The target is an acyl carrier protein from Cystobacterineae. The site was a mostly helical face with adjoining loops, where exposed hydrophobic side chains lay among polar and acidic ones.

Target sequence: MNRDALKKTVLDALSTVAPELAPSTLRPDEPLREQLDIDSFDFLQCIVEVDRVLGVSIPEEDYGRLATLDGFVDYLARRLAAPGTQSSLPTQESGR

Starting nanobody: QVQLQESGGGLVQAGGSLRLSCAASGSISSDNLMGWYRQAPGKEREFVAAIVSPTITAYADSVKGRFTISRDNAKNTVYLQMNSLKPEDTAVYYCAVRVRVSGLITYWGQGTQVTVSS

This is the structural model for those sequences.
Amino acid sequence: MNRDALKKTVLDALSTVAPELAPSTLRPDEPLREQLDIDSFDFLQCIVEVDRVLGVSIPEEDYGRLATLDGFVDYLARRLAAPGTQSSLPTQESGR
Amino acid sequence: QVQLQESGGGLVQAGGSLRLSCAASGSISSDNLMGWYRQAPGKEREFVAAIVSPTITAYADSVKGRFTISRDNAKNTVYLQMNSLKPEDTAVYYCAVRVRVSGLITYWGQGTQVTVSS
Repeated sequence: MNRDALKKTVLDALSTVAPELAPSTLRPDEPLREQLDIDSFDFLQCIVEVDRVLGVSIPEEDYGRLATLDGFVDYLARRLAAPGTQSSLPTQESGR
Repeated sequence: QVQLQESGGGLVQAGGSLRLSCAASGSISSDNLMGWYRQAPGKEREFVAAIVSPTITAYADSVKGRFTISRDNAKNTVYLQMNSLKPEDTAVYYCAVRVRVSGLITYWGQGTQVTVSS
């Protein structure tokens, strides 16, 4: 999948809950909640927006992987690369 | 436009339970995010819980395991079951719904008081 398109989708979703977002000021490797002053209600809204646009239903166990812009985009890239399923990614990582 | 009416608040002893309800009227759908915030005297409003569906929920850490959010789409009503209440849960509880029109609009209820006495 086109990574720039995924990044735009995430930024658009973030803009719906943080309309003052200036994309050039966002540090992609730092926590989104610290940069945007968004709470869990706003974050869940972003999850809903991404699902509506991409058809990717993100399970609660994966929310921790979405803490940074890079992490969110990487997660979506992996989900969209996986064949056949519209549900959560199987957990294949051996780590915690 | 959406109107929200909370109910179910009151005075309860620590360790007790209350169930809050919030009935929504107007243009909402099962896809709209609904939830609860609370504000104690002298504190900032804080998030409590939110729901879209039984599998898409979120809770503040301070209430996990004690509070359960649920939703009845036929009645456009969201519920907050509050168990094992503590004096620290004393606050005005506000219902919220987020509706997509041309952008996102958040509607708020007028609040219901919950008082937990020790």

Numbering is sequential along each chain, not by an antibody scheme, and all mutations are in the nanobody. Every structure and binding effect described here was computed, not measured.

In the starting model, nanobody L33, Y37, F47, A50 and R98 surrounded target F41. R98 and R100 formed salt bridges with target D42 and E49. Each mutant was built on, and compared with, the best design so far, called the reference.

## Mutant 1

L33S/G35L brought a large predicted loss, with no reliable pose. In CDR1, L33 had packed against target F41, L44 and Q45, while G35 grazed F41. Serine may have removed hydrophobic cover, or leucine may have crowded the ring.

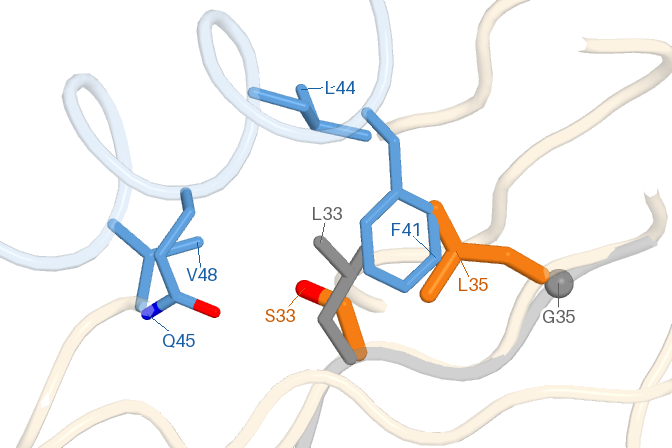
L33S/G35L laid onto the reference pose near target F41, L44, Q45 and V48, with old side chains gray, new ones orange and target residues blue. Here and below, any dashes link polar atoms that lie close in one sampled model; the discussion ignores those that don't recur across predictions.

## Mutant 2

With L33W/I56W, computed binding went down sharply and the pose became uncertain. Both L33 and CDR2 residue I56 had rested on target L44. Tryptophan kept these positions hydrophobic but was possibly too bulky for one or both.

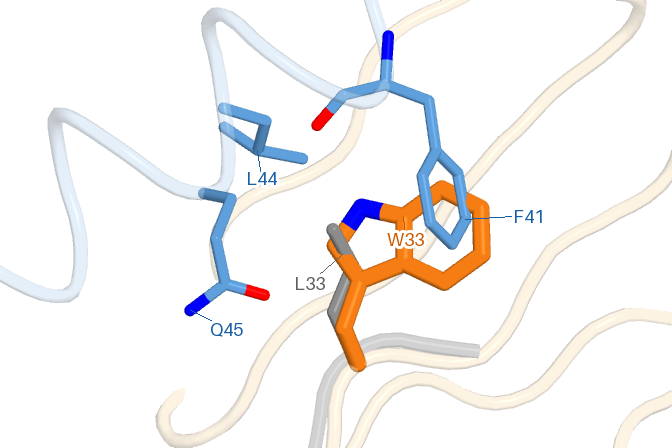
L33W laid onto the reference pose beside target F41, L44 and Q45.

## Mutant 3

N32L/G35S/I56V came out far behind in the prediction, without a dependable pose. N32 had made no lasting contact, so a side chain added beside target F41 or a shorter reach toward target L44 seemed likelier causes, though neither was isolated.

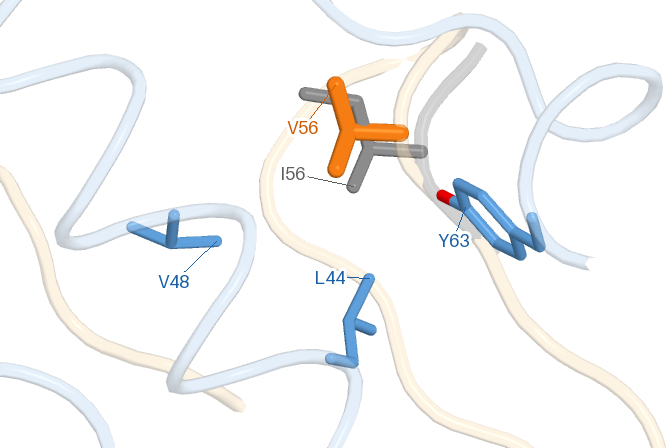
I56V with target L44, V48 and Y63.

## Mutant 4

T55V/T57I was predicted to boost binding and became the reference. In CDR2, T55 had lacked a steady contact, whereas V55 packed against target S57 and P59. Swapping a hydroxyl for a methyl plausibly suited the nonpolar proline ring. I57, like the threonine before it, only brushed target L44, E60 and Y63, but neighbouring I56 gained packing on target I47 and D51.

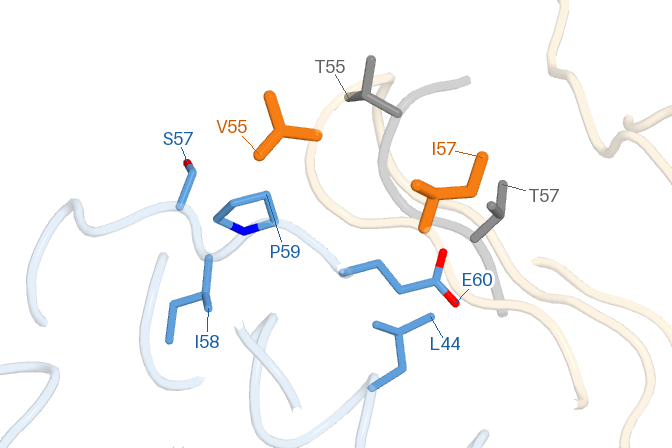
T55V/T57I with target L44, S57, I58, P59 and E60.

## Mutant 5

R98L/L104H ranked far worse in the prediction. In CDR3, L98 kept the packing on target F41 and Q45 but lost the salt bridge to D42. H104 traded packing on target T16 and Q45 for a hydrogen bond to the T16 backbone. That bond and new R100 packing on target E49 apparently did not make up the difference.

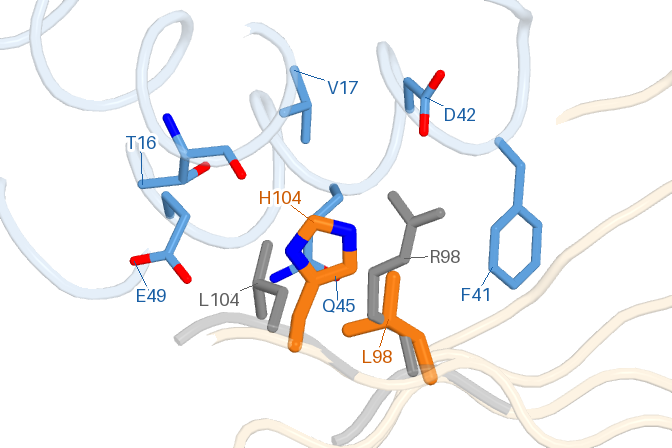
R98L/L104H with target T16, V17, F41, D42, Q45 and E49.

## Mutant 6

I57L/R98L left computed binding about level, and the reference stayed. The salt bridge to target D42 disappeared again, while the L57 backbone hydrogen-bonded to target Y63 and L104 gained packing on target V17. The bridge therefore looked dispensable here, making L104H the stronger suspect in mutant 5, although I57L could have masked a cost.

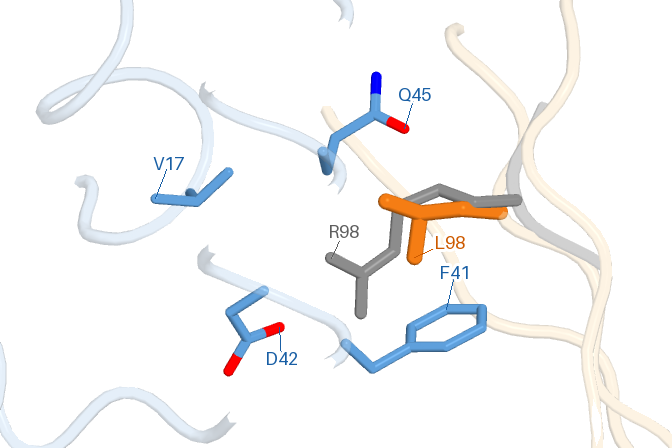
R98L with target V17, F41, D42 and Q45.

## Mutant 7

A50P/Y59L gave a large predicted loss and no trustworthy pose. In CDR2, A50 had packed on target F41, and the Y59 backbone had hydrogen-bonded to target E60. Proline may have distorted the strand supporting both contacts, though losing the tyrosine ring could also have mattered.

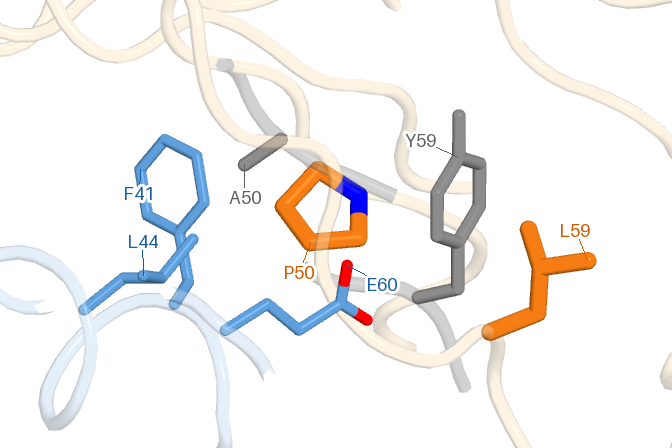
A50P/Y59L with target F41, L44 and E60.

## Mutant 8

V52A/A58G came out ahead in the prediction and was carried forward. Both CDR2 side chains shrank, reducing their packing on target V48 and L44, respectively, to light contact. Framework F47 now reached target L44, and I56 shifted from L44 to V48. Trimming may have let these larger neighbours settle against the helix.

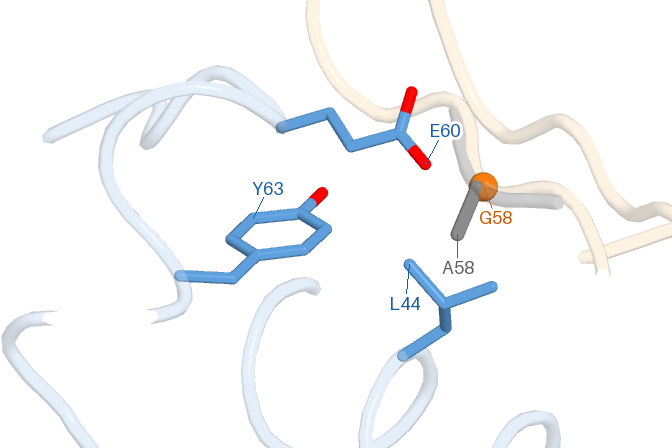
A58G with target L44, E60 and Y63.

## Mutant 9

Computed binding went down steeply with L33E/L104F. E33 kept target F41 and Q45 but lost L44, while F104 kept target Q45 but lost T16. I56 replaced F47 on target L44. A carboxylate probably suited this hydrophobic patch on an acidic protein poorly, though the phenylalanine may have shared the cost.

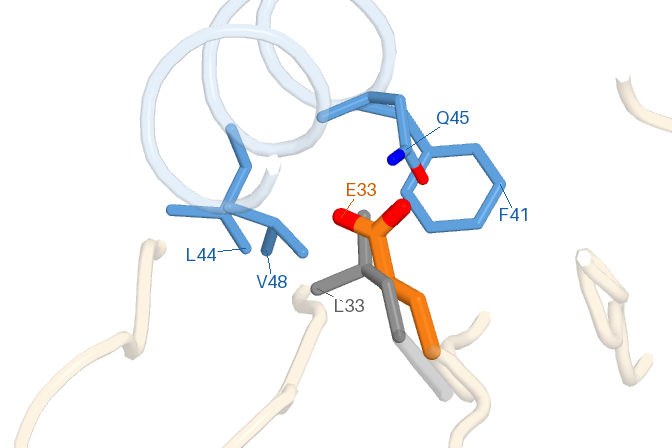
L33E with target F41, L44, Q45 and V48.

## Mutant 10

L33F/G58Q ranked far worse, and the model could not place it with confidence. Both mutations added bulk near target L44, where L33 had packed and G58 had made only glancing contact. Crowding was a plausible explanation.

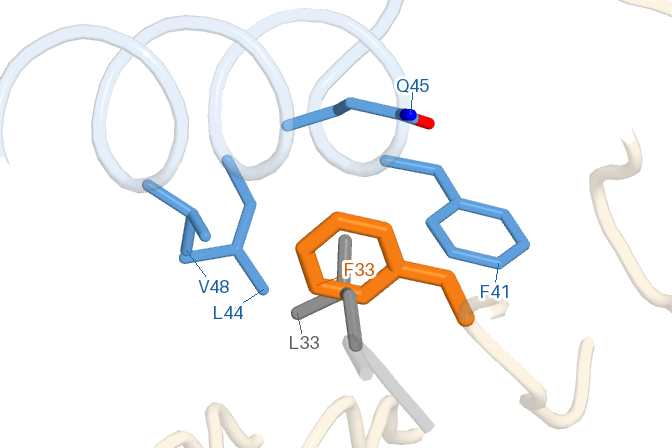
L33F with target F41, L44, Q45 and V48.

## Mutant 11

V55L/R100P was predicted to diminish binding. L55 kept target S57 but lost P59. Proline at 100 removed both the salt bridge to target E49 and a potentially repulsive approach to target R52, leaving no steady contact. The lost packing, the lost bridge or a stiffer CDR3 could each have contributed.

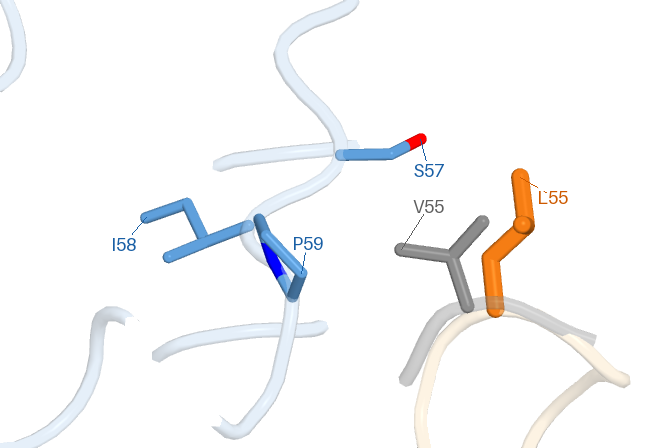
V55L with target S57, I58 and P59.

## Mutant 12

S53T/P54E/V101G produced a predicted gain and became the reference. None of these CDR2 and CDR3 positions touched the target steadily before or after, so the contacts did not explain the result. Removing a proline and adding a glycine may have helped the loops adjust.

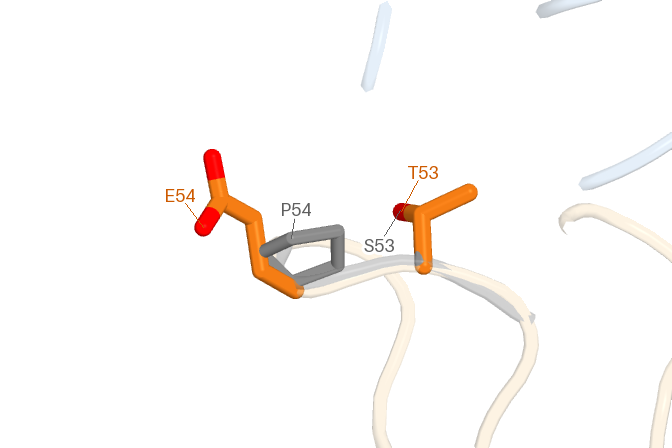
S53T/P54E, with no target residue close enough to be drawn.

## Mutant 13

A50W/G58R/R98F sent computed binding far down, leaving no credible pose. Large side chains replaced A50 against target F41 and G58 near target L44, probably overfilling the interface. Phenylalanine at 98 also could not form the salt bridge to target D42.

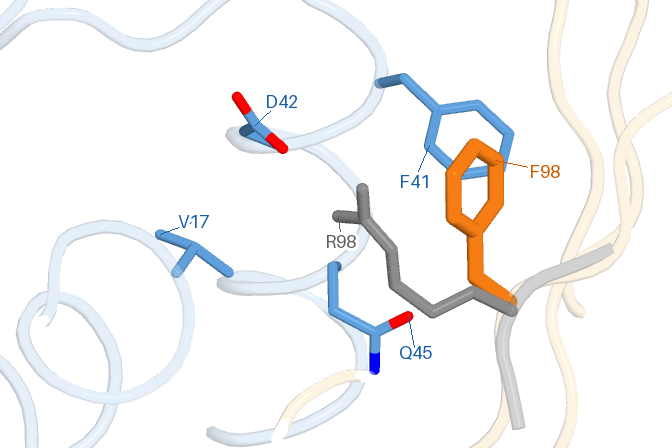
R98F laid onto the reference pose beside target V17, F41, D42 and Q45.

## Mutant 14

L33I/R98N came out behind in the prediction. I33 held target F41 and L44 but lost Q45. N98 still packed on target F41 and Q45, exchanging the D42 salt bridge for a hydrogen bond to Q45. Since mutant 6 had tolerated losing that bridge, isoleucine's branching or asparagine's short polar side chain seemed more likely responsible.

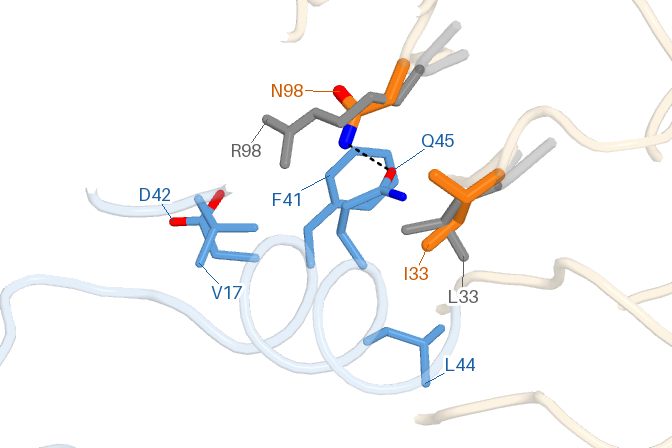
L33I/R98N with target V17, F41, D42, L44 and Q45.

## Mutant 15

For L33N/G35H/I57P, the predicted loss was large and the pose unresolved. The CDR1 mutations put polarity and bulk beside target F41. Proline, which lacks an amide hydrogen, may also have disrupted the backbone hydrogen bond that I57 made to target Y63 in the reference.

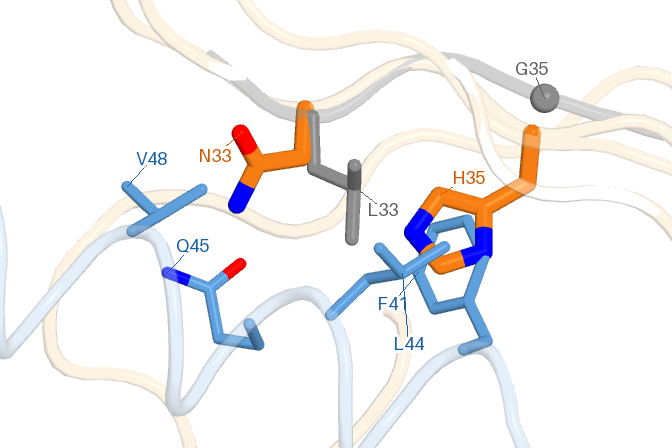
L33N/G35H laid onto the reference pose near target F41, L44, Q45 and V48.

## Mutant 16

D31G/V55T ranked worse in the prediction. CDR1 position 31 still skimmed target V48, and T55 still packed on target S57 and P59, so the contacts gave no clear reason. A hydroxyl against the proline ring may have been less favorable than a methyl.

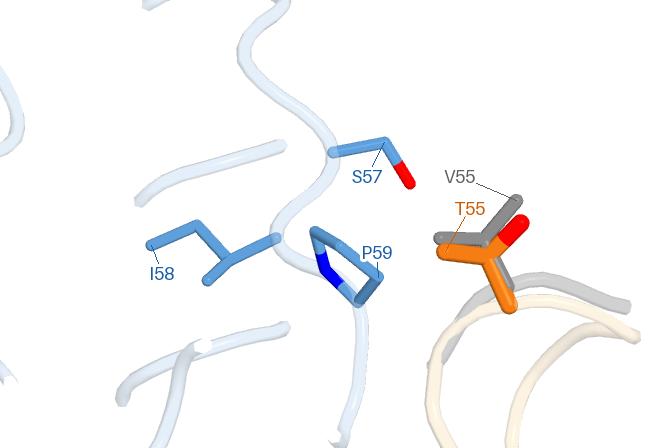
V55T with target S57, I58 and P59.

## Mutant 17

Computed binding went down with L33I/Y59F. I33 retained leucine's contacts and added target V48, and F59 preserved the backbone hydrogen bond to target E60. However, I56 displaced F47 as a partner of target L44, and CDR3 residue A96 lost its packing on target F41. With mutant 14, this suggested that leucine's shape mattered at 33, although L33I was never tested alone.

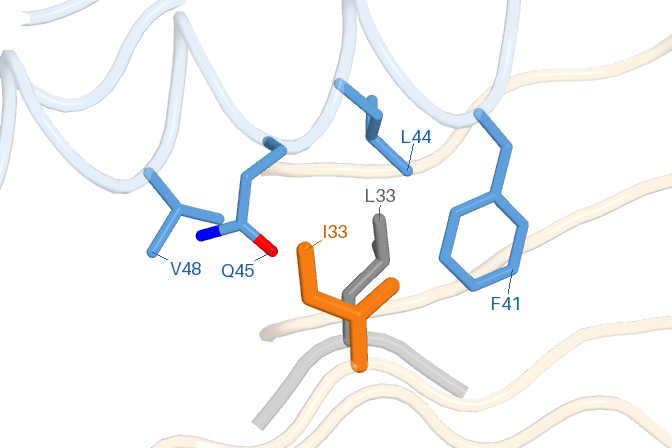
L33I with target F41, L44, Q45 and V48.

## Mutant 18

V55T/I57T, which restored the starting threonines, gave a predicted loss. T57 kept the backbone hydrogen bond to target Y63, but T55 only grazed target S57, I58, P59 and Y63, and A96 came away from target F41. This supported the hydrophobic pair introduced in mutant 4.

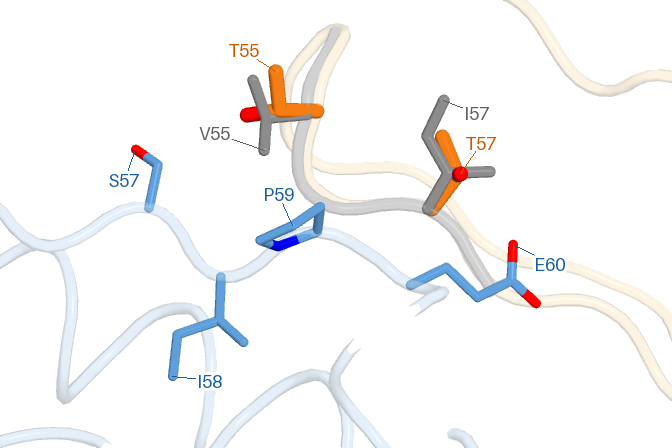
V55T/I57T with target S57, I58, P59 and E60.

## Mutant 19

V55I/I56S was predicted to diminish binding greatly. I55 kept target P59 but lost S57. I56 had packed on target I47, V48 and D51, whereas S56 merely brushed L44, V48 and Y63. F47 also lost target L44. Serine was probably too small and polar here, though V55I may have contributed.

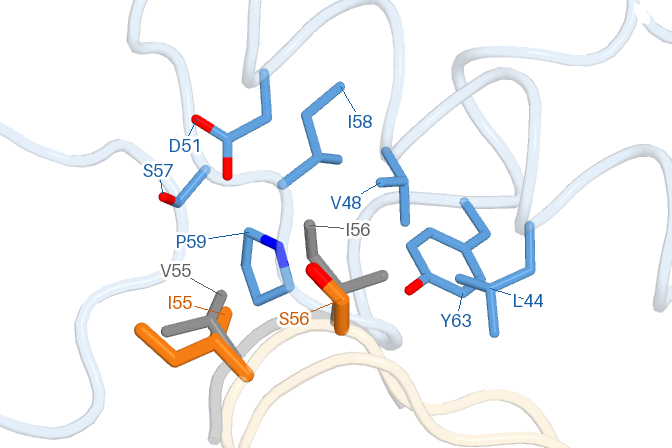
V55I/I56S with target L44, V48, D51, S57, I58, P59 and Y63.

## Final design

Mutant 12 was the best overall, carrying V52A/S53T/P54E/T55V/T57I/A58G/V101G. It ranked far better than the start in predicted binding, with a confidently modelled interface.

Final nanobody: QVQLQESGGGLVQAGGSLRLSCAASGSISSDNLMGWYRQAPGKEREFVAAIATEVIIGYADSVKGRFTISRDNAKNTVYLQMNSLKPEDTAVYYCAVRVRGSGLITYWGQGTQVTVSS

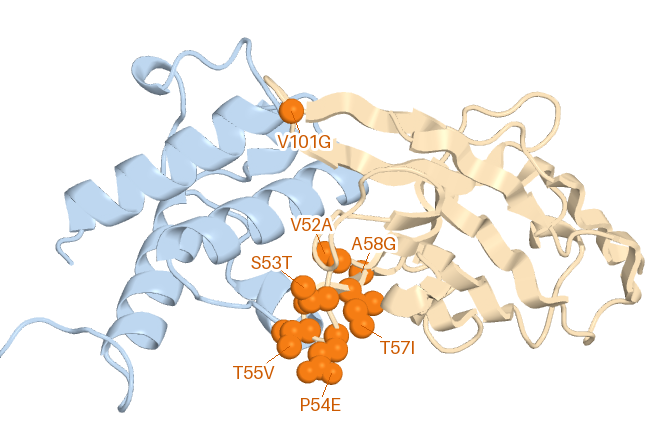
The whole final complex, with the target pale blue, the nanobody pale orange and side chains differing from the start as orange spheres.

## What this target wants

The predictions favored a close hydrophobic fit around target F41 and L44, supplied by nanobody L33, Y37, F47, A50 and A96, with room left by G35 and G58. They also favored a small residue at 52, valine at 55 against target S57 and P59, isoleucine at 56 against target I47, V48 and D51, and leucine at 104 against target T16 and Q45.

Polar contacts edged this patch. Nanobody Y37 hydrogen-bonded to target D39, the backbone at 57 and 59 bonded to target Y63 and E60, and nanobody K64 and R100 formed salt bridges with target E60 and E49. Position 98 appeared to need packing on target F41 and Q45 more than a charge, since leucine was tolerated alongside I57L.

The predictions argued against replacing L33, enlarging 35, 50 or 58, making 55 or 56 polar, or putting proline at 50, 57 or 100. Because every mutant combined mutations, these preferences for individual positions remain inferences.